User: What surface does this antibody Fv cover on its target, TDRD12 from Bombyx mori?

Target: LSKPKICWSQNKNTVKLKILIAGIEDYKLKIEDRAVAFSANHCDVEYGFKLELYGVVDVNKSRHSNKGQYVLVTMTKLMCRNWLALT

Starting antibody: VH: QVQLVQSGAEVKKPGASVKVSCKAFGYTFTGYYMHWVRQAPGQGLEWVGWIYPNSGYTKYAQKFQGRVTMTRDTSISTAYMELSRLRSDDTAVYYCARWDEDWDFGAFDIWGQGTMVTVSS VL: DIQMTQSPSSVSASVGDRVTIACRASQDISSYLNWYQQRPGKAPQLLIYAASSLQSGVPSRFSGSGSGTDFTLTINSLQPEDFATYYCQQYDSFPYTFGGGTKLEIK

Computed backbone of the complex, before any changes:
């Protein structure tokens, strides 16, 4: 199971995660209070990971989309403060 | 000076193919996705597809799948779009456009001048 | 695919007028929306990215607003060079799609 490259950024209210797989057709992504899980098949390679997050997110105010060059995950923090790390 | 310069206008008959070139100047060609967008006379803009020049990897709009091929030659900083089995409704100006992105916000910041492709019998 | 609906399809206005152009997305696109200007016979040019950020070199009479599904381009104090067609474009979700355009004509 291959782990795609990821990068992330934040402000006080949000955490954004880029999953760096270009041209993906389909994927599964689950956002939980303190975790995010990803899986996909792309070009005959199985990709996946699960991250346990540093802080708690509001699942109902979190979203994701396929932006073509990558999948973007935007998570709304439950507490408006900077995290020291992604995980 | 950053710019994209496209090949000249083409007149083709139905069933033929056309290959349009787009040469990049003034920036690192392999560092940016290149898109193709077309515009039929008097009509709006329609996305055709993209190529990432570093890898050569492409993605096409579904309506062009099987008829369009996008390639590049990194040694001369040039992207190409070939459209086959031309029909009269392929008559359009074809633009190449650079996608410039700052983390998650991007845009088509540089466009070629356009290449008119006319398909008529 | 995300459908982008622009309104109006055309508008007549005079130099000095204030004009607003609307763009509506078929689903939430956050702020992943750009505006382009296309003068007759020319390639489109980027005006606004990220819904409200002005591209370098674009006059301050242009502004963009909105997020989610409803977006507006505003042109304050129209100049002769502003008579063109304007397109919105979403990039929240692939494939990227354009609005149908709004033609701004001299009255």
């Amino acid at each position: 199971l291959s782990k795609p490259k990821i990068c992330w950024s934040q402000n006080k209210n949000t955490v954004k995660l880029k999953i760096l797989i270009a041209g993906i057709e389909d994927y599964k992504l689950k956002i939980e209070d303190r975790a995010v899980a990803f899986s996909a098949n792309h070009c005959d390679v199985e990709y996946g990971f699960k991250l346990e997050l540093y802080g708690v997110v509001d699942v109902n105010k979190s979203r994701h989309s396929n932006k073509g060059q990558y999948v973007l995950v935007t998570m709304t923090k439950l507490m408006c403060r900077n995290w020291l790390a992604l995980t | 000076q950053v710019q994209l310069v496209q090949s000249g206008a083409e007149v083709k008959k139905p069933g033929a193919s056309v290959k349009v070139s787009c040469k990049a100047f003034g920036y690192t060609f392999t560092g940016y996705y290149m898109h193709w967008v077309r515009q039929a006379p008097g009509q709006g803009l329609e996305w055709v597809g993209w190529i990432y020049p570093n890898s050569g990897y492409t993605k096409y709009a579904q309506k062009f799948q099987g008829r369009v091929t996008m390639t590049r030659d990194t040694s001369i900083s040039t992207a190409y779009m070939e459209l086959s089995r031309l029909r009269s409704d392929d008559t359009a100006v074809y633009y190449c456009a650079r996608w410039d992105e700052d983390w998650d916000f991007g845009a088509f910041d540089i466009w070629g001048q356009g290449t008119m492709v006319t398909v008529s019998s | 695919d995300i459908q982008m609906t622009q309104s109006p399809s055309s508008v007549s206005a005079s130099v000095g007028d204030r004009v607003t152009i609307a763009c509506r997305a078929s689903q939430d696109i956050s702020s992943y929306l750009n505006w382009y200007q296309q003068r007759p016979g020319k390639a489109p040019q980027l005006l606004i990215y990220a819904a409200s950020s002005l591209q370098s070199g674009v006059p301050s009479r242009f502004s963009g607003s909105g997020s989610g599904t409803d977006f507006t381009l505003t042109i304050n104090s129209l100049q002769p060079e502003d008579f063109a067609t304007y397109y919105c474009q979403q990039y929240d979700s692939f494939p990227y799609t354009f609005g149908g355009g709004t033609k701004l004509e001299i009255k």

Model: It covers a patch of beta strands and adjoining loops, rich in basic side chains but including a glutamate. Every structure and binding outcome here comes from computation rather than experiment. H: and L: mark the antibody's heavy and light chains, target residues have no prefix, and numbering is sequential along each chain.

User: The first trial pairs H:Tyr33→Phe, which rests against Gln69, with H:Tyr52→Asn, which has no steady contact. Is the predicted binder stronger or weaker?

Model: Neither; it is about equivalent, so the starting design remains the template, our best so far. H:Phe33 still meets Gln69, suggesting the hydroxyl is dispensable. H:Trp50 gains packing on Gly68 and Gln69, and H:Tyr57 a hydrogen bond to the Gly23 backbone, without net benefit.

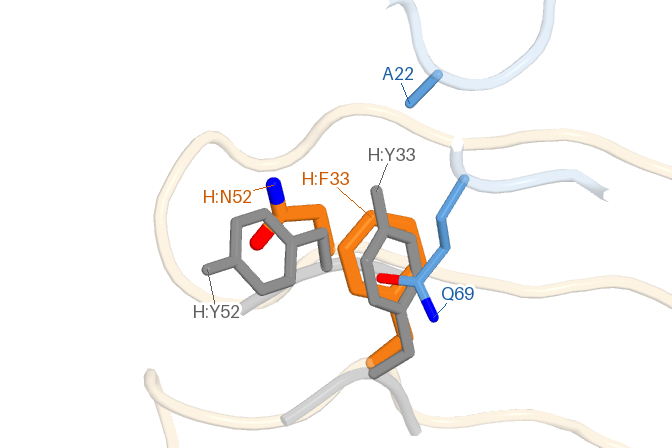
H:Tyr33→Phe and H:Tyr52→Asn with Ala22 and Gln69, showing old side chains in gray, new ones in orange and target residues in blue. Here and below, any dashes link polar atoms that lie close in one sampled model; some don't hold up in repeat predictions, and the text doesn't count them.

User: Does H:Tyr52→Ser alone, at that noncontacting CDR-H2 position, make the association less stable?

Model: No, the modelled association becomes more stable, and this becomes the template. Serine makes no steady contact either, but L:Tyr32 now packs against Lys67 and L:Phe94 against Asn66. A small, neutral replacement may let the antibody settle differently, although asparagine brings no gain alongside H:Phe33.

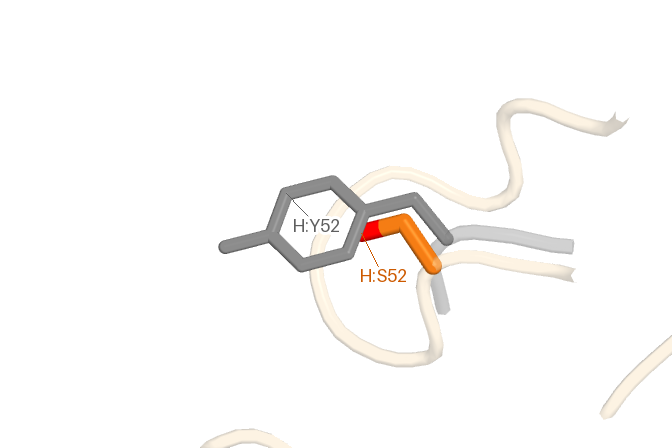
H:Tyr52→Ser, with no target residue near enough to draw.

User: If we make H:Ser52→Asn and H:Asn54→Glu, neither at a contact position, do we lose affinity?

Model: No, predicted affinity is kept, and the template stays. Neither new side chain engages the target. H:Glu101 gains a hydrogen bond to Gln69 while L:Tyr32 leaves Lys67, possibly an even trade.

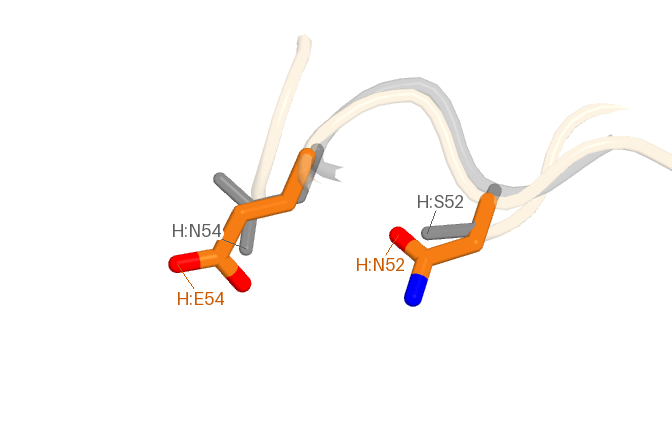
H:Ser52→Asn and H:Asn54→Glu, with no target residue nearby.

User: H:Gly31 in CDR-H1 also lacks a partner. Is the variant with H:Gly31→Glu and H:Ser52→Asn predicted to be the better binder?

Model: No, it is predicted comparable and is not kept. Neither residue gains a steady contact, which probably explains the indifference.

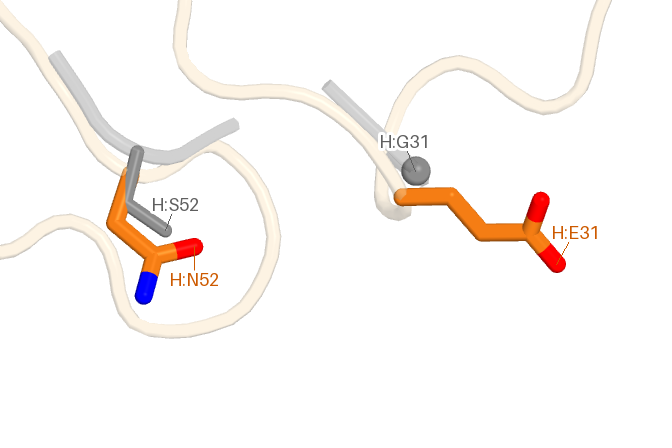
H:Gly31→Glu and H:Ser52→Asn, with no target residue in range.

User: Which describes H:Ser52→Asn with H:Ser55→Thr, another noncontacting position: stronger than the template, or weaker?

Model: Neither; computed binding is equivalent, and the template holds. Both residues stay off the target. H:Glu101 gains a hydrogen bond to Gln69 and H:Trp103 loses its packing against Cys7, changes that may cancel.

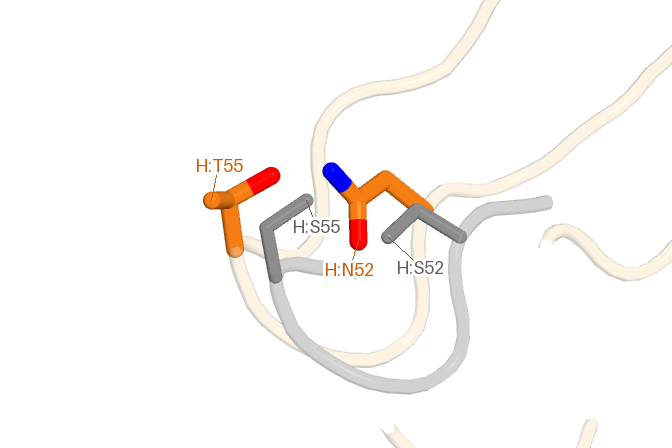
H:Ser52→Asn and H:Ser55→Thr, with no target residue close by.

User: H:Phe105 in CDR-H3 has no lasting contact. Does H:Phe105→Tyr with H:Ser52→Asn destabilize the association?

Model: No, it is predicted to be slightly more stable, and both mutations enter the template. H:Tyr105 grazes Lys16, while H:Asn52 remains without a partner. A hydroxyl may suit the lysine's polar surroundings, but the contact is marginal and neither mutation is tested alone.

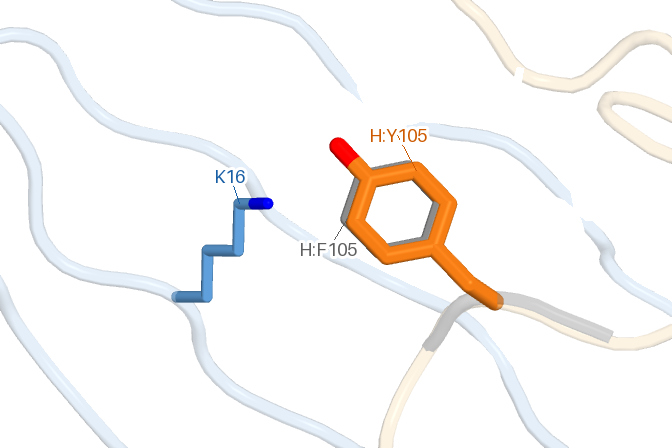
H:Phe105→Tyr beside Lys16.

User: Do we lose affinity with H:Tyr105→Phe, removing that hydroxyl, plus H:Gly106→Glu, where glycine has no partner?

Model: No, expected affinity is about the same, so the template stands. H:Phe105 leaves Lys16, but H:Glu106 forms a salt bridge with Lys67 and both hydrogen-bonds to and packs against Tyr70. L:Tyr91 also gains packing on Lys67.

Meanwhile H:Glu101 trades its Tyr70 hydrogen bond for a Lys18 salt bridge, H:Trp103 loses its backbone hydrogen bond with Lys18, and H:Lys59 stops packing against Gly23. The new contacts seem to displace existing ones instead of adding to them.

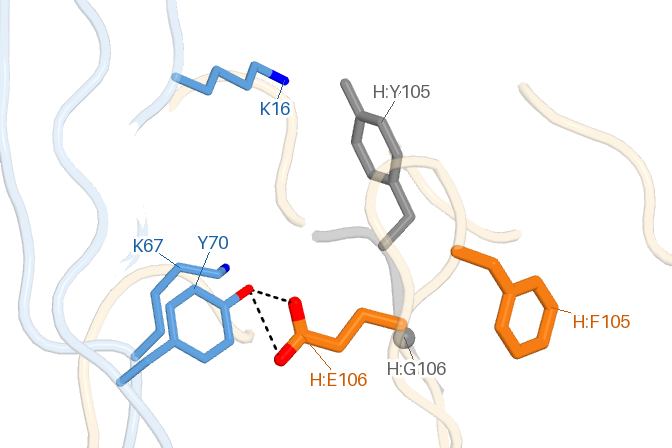
H:Gly106→Glu and H:Tyr105→Phe with Lys16, Lys67 and Tyr70.

User: L:Ser30 brushes Arg63, as H:Tyr105 does Lys16. Is L:Ser30→Asn with H:Tyr105→Phe predicted to bind better?

Model: No, it is predicted comparable and is set aside. L:Asn30 still only brushes Arg63, so it probably adds little. H:Trp50 gains packing on Gln69, while the light touch on Lys16, the L:Tyr32 packing on Lys67 and a hydrogen bond from L:Asp92 to Ser65 disappear.

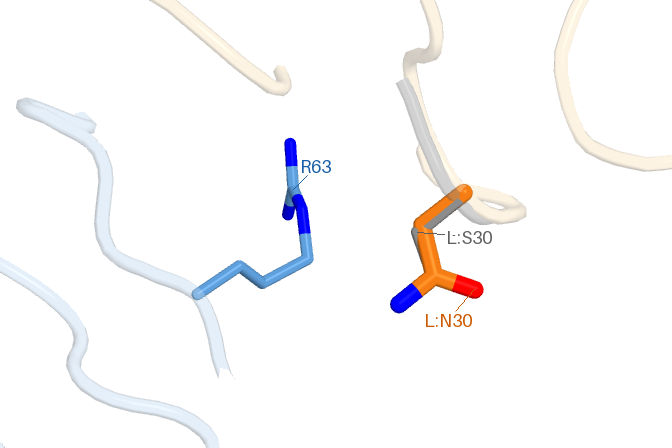
L:Ser30→Asn beside Arg63.

User: What about H:Asn52→Asp, at the noncontacting site, with H:Tyr105→Phe beside Lys16: stronger or weaker?

Model: Weaker, by prediction, so the template stays. Neither new residue holds the target, and the contacts do not explain a drop of this size. Because H:Phe105 is tolerated in other combinations, suspicion falls on the negative charge at H:52, though that is an inference.

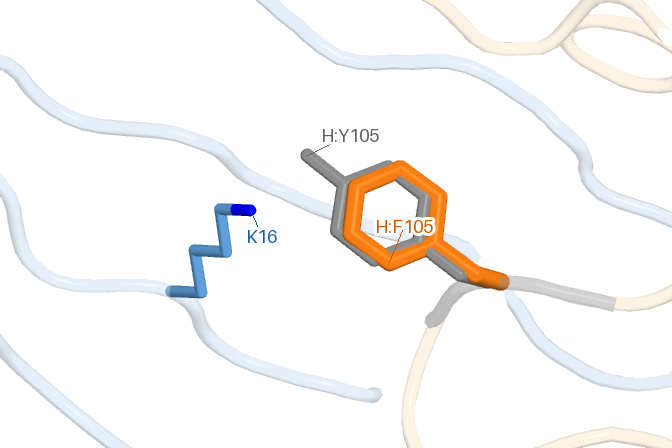
H:Tyr105→Phe beside Lys16.

User: Does the same H:Tyr105→Phe with L:Ala50→Glu, at a CDR-L2 position lacking contacts, make the association less stable?

Model: Yes, slightly less stable in the model, and it is dropped. L:Glu50 finds no partner, while H:Phe105 skims Lys16. H:Trp50 gains packing on Gln69 and H:Asp104 on Leu72, but L:Asp92 loses a hydrogen bond to Ser65. An unpaired charge may carry a small cost, as may the missing hydroxyl.

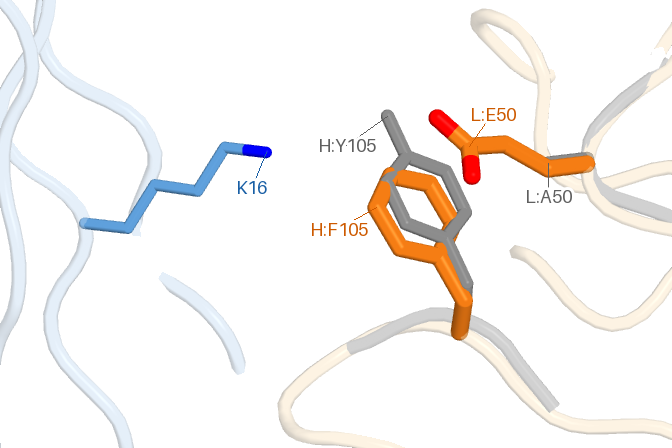
H:Tyr105→Phe and L:Ala50→Glu with Lys16.

User: H:Tyr33 rests on Gln69, H:Ile110 has no steady contact, and L:Ser93 just reaches Ser65 and Asn66. If we make H:Tyr33→Trp, H:Ile110→Val and L:Ser93→Trp, do we lose affinity?

Model: No, we gain predicted affinity, and all three join the template. L:Trp93 lies against Ser65 and Asn66, H:Trp33 keeps the Gln69 contact, and H:Val110 stays off the target. H:Trp50 adds packing on Gln69 and L:Tyr91 on Lys67, while L:Phe94 loses its packing on Asn66. The broad indole rings plausibly cover more of this strand and loop, but no single mutation can take the credit.

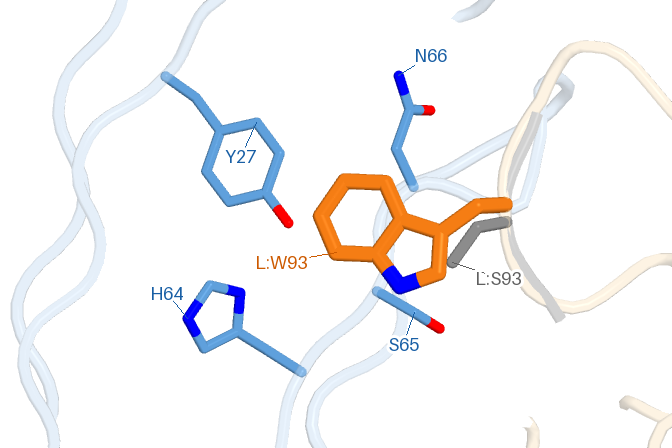
L:Ser93→Trp with Tyr27, His64, Ser65 and Asn66.

User: Take H:Ser55→Glu and L:Ala51→Ser, both at noncontacting positions, with H:Tyr105→Phe beside Lys16. Is that predicted to be the better binder?

Model: No, predicted comparable, leaving the template unchanged. None of the new residues holds the target. Extra packing of H:Trp50 on Gly23, H:Lys59 on Glu25 and L:Phe94 on Asn66 apparently counts for little.

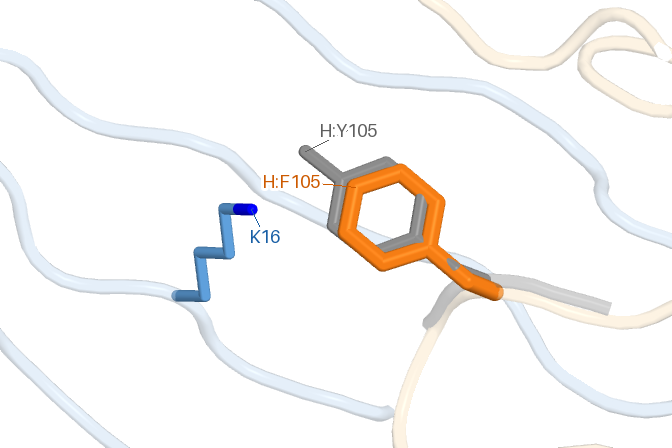
H:Tyr105→Phe with Lys16.

User: L:Asp92 forms a salt bridge with Arg63 and hydrogen bonds with Ser65. L:Phe94 covers Gly68 and bonds backbone to backbone with Asn66. Do L:Asp92→Trp and L:Phe94→Ala give a stronger binder or a weaker one?

Model: A far weaker one is predicted, and the template stays. The antibody has no reliable placement, so new contacts cannot be read. Tryptophan cannot supply the charge that pairs with Arg63, and alanine lacks a ring to lay over Gly68. Either loss, or the added bulk, could unseat CDR-L3.

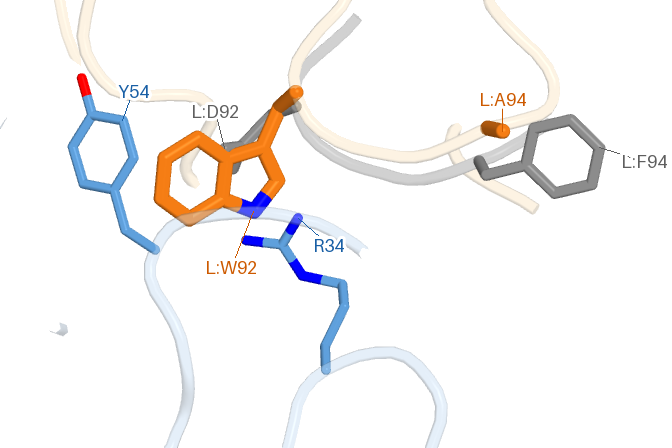
L:Asp92→Trp and L:Phe94→Ala with Arg34 and Tyr54, the old binder laid onto the new pose.

User: H:Tyr57 lies against Ala22 and hydrogen-bonds to its backbone. Does H:Tyr57→Phe make the association less stable?

Model: No, computed stability is about the same, and the template keeps tyrosine. Phenylalanine loses the hydrogen bond but covers both Ala22 and Gly23. H:Lys59 loses its bond to the Gly23 backbone, while H:Trp33 gains one to Gln69. The hydroxyl appears dispensable.

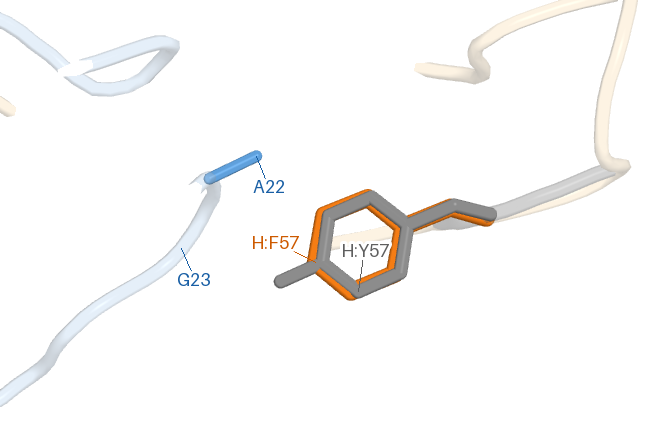
H:Tyr57→Phe with Ala22 and Gly23.

User: Which design is best overall?

Model: The template from the eleventh trial, predicted to bind far better than the start. It carries H:Tyr33→Trp, H:Tyr52→Asn, H:Phe105→Tyr, H:Ile110→Val and L:Ser93→Trp.

Final antibody: VH: QVQLVQSGAEVKKPGASVKVSCKAFGYTFTGYWMHWVRQAPGQGLEWVGWINPNSGYTKYAQKFQGRVTMTRDTSISTAYMELSRLRSDDTAVYYCARWDEDWDYGAFDVWGQGTMVTVSS VL: DIQMTQSPSSVSASVGDRVTIACRASQDISSYLNWYQQRPGKAPQLLIYAASSLQSGVPSRFSGSGSGTDFTLTINSLQPEDFATYYCQQYDWFPYTFGGGTKLEIK

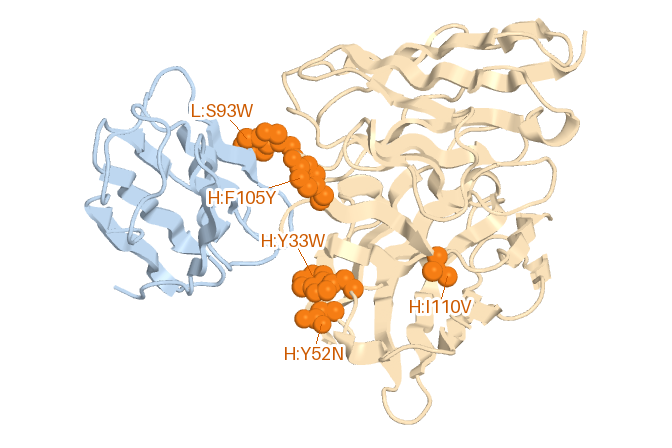
The whole final complex, with the target pale blue, the binder pale orange and side chains that differ from the start as orange spheres.

User: What does this target want from a binder?

Model: The predictions favor aromatic side chains along Ser65 to Gln69, supplied by H:Trp33, H:Trp50, L:Tyr32, L:Tyr91, L:Trp93 and L:Phe94, with L:Tyr96 hydrogen-bonding to the Lys67 backbone. H:Trp103, never varied, spans Cys7, Trp8, Ser9, Lys16 and Lys18, and either tyrosine or phenylalanine at H:57 covers Ala22.

Charges in the favored design have partners: L:Asp92 with Arg63, H:Asp104 with Lys16, H:Lys59 with Glu25, and H:Glu101 through a hydrogen bond with Tyr70. At H:52, the predictions favor a small, neutral serine or asparagine. They caution tentatively against unpaired acids at H:52 and L:50, and most strongly against giving up the L:Asp92 charge and the L:Phe94 ring together.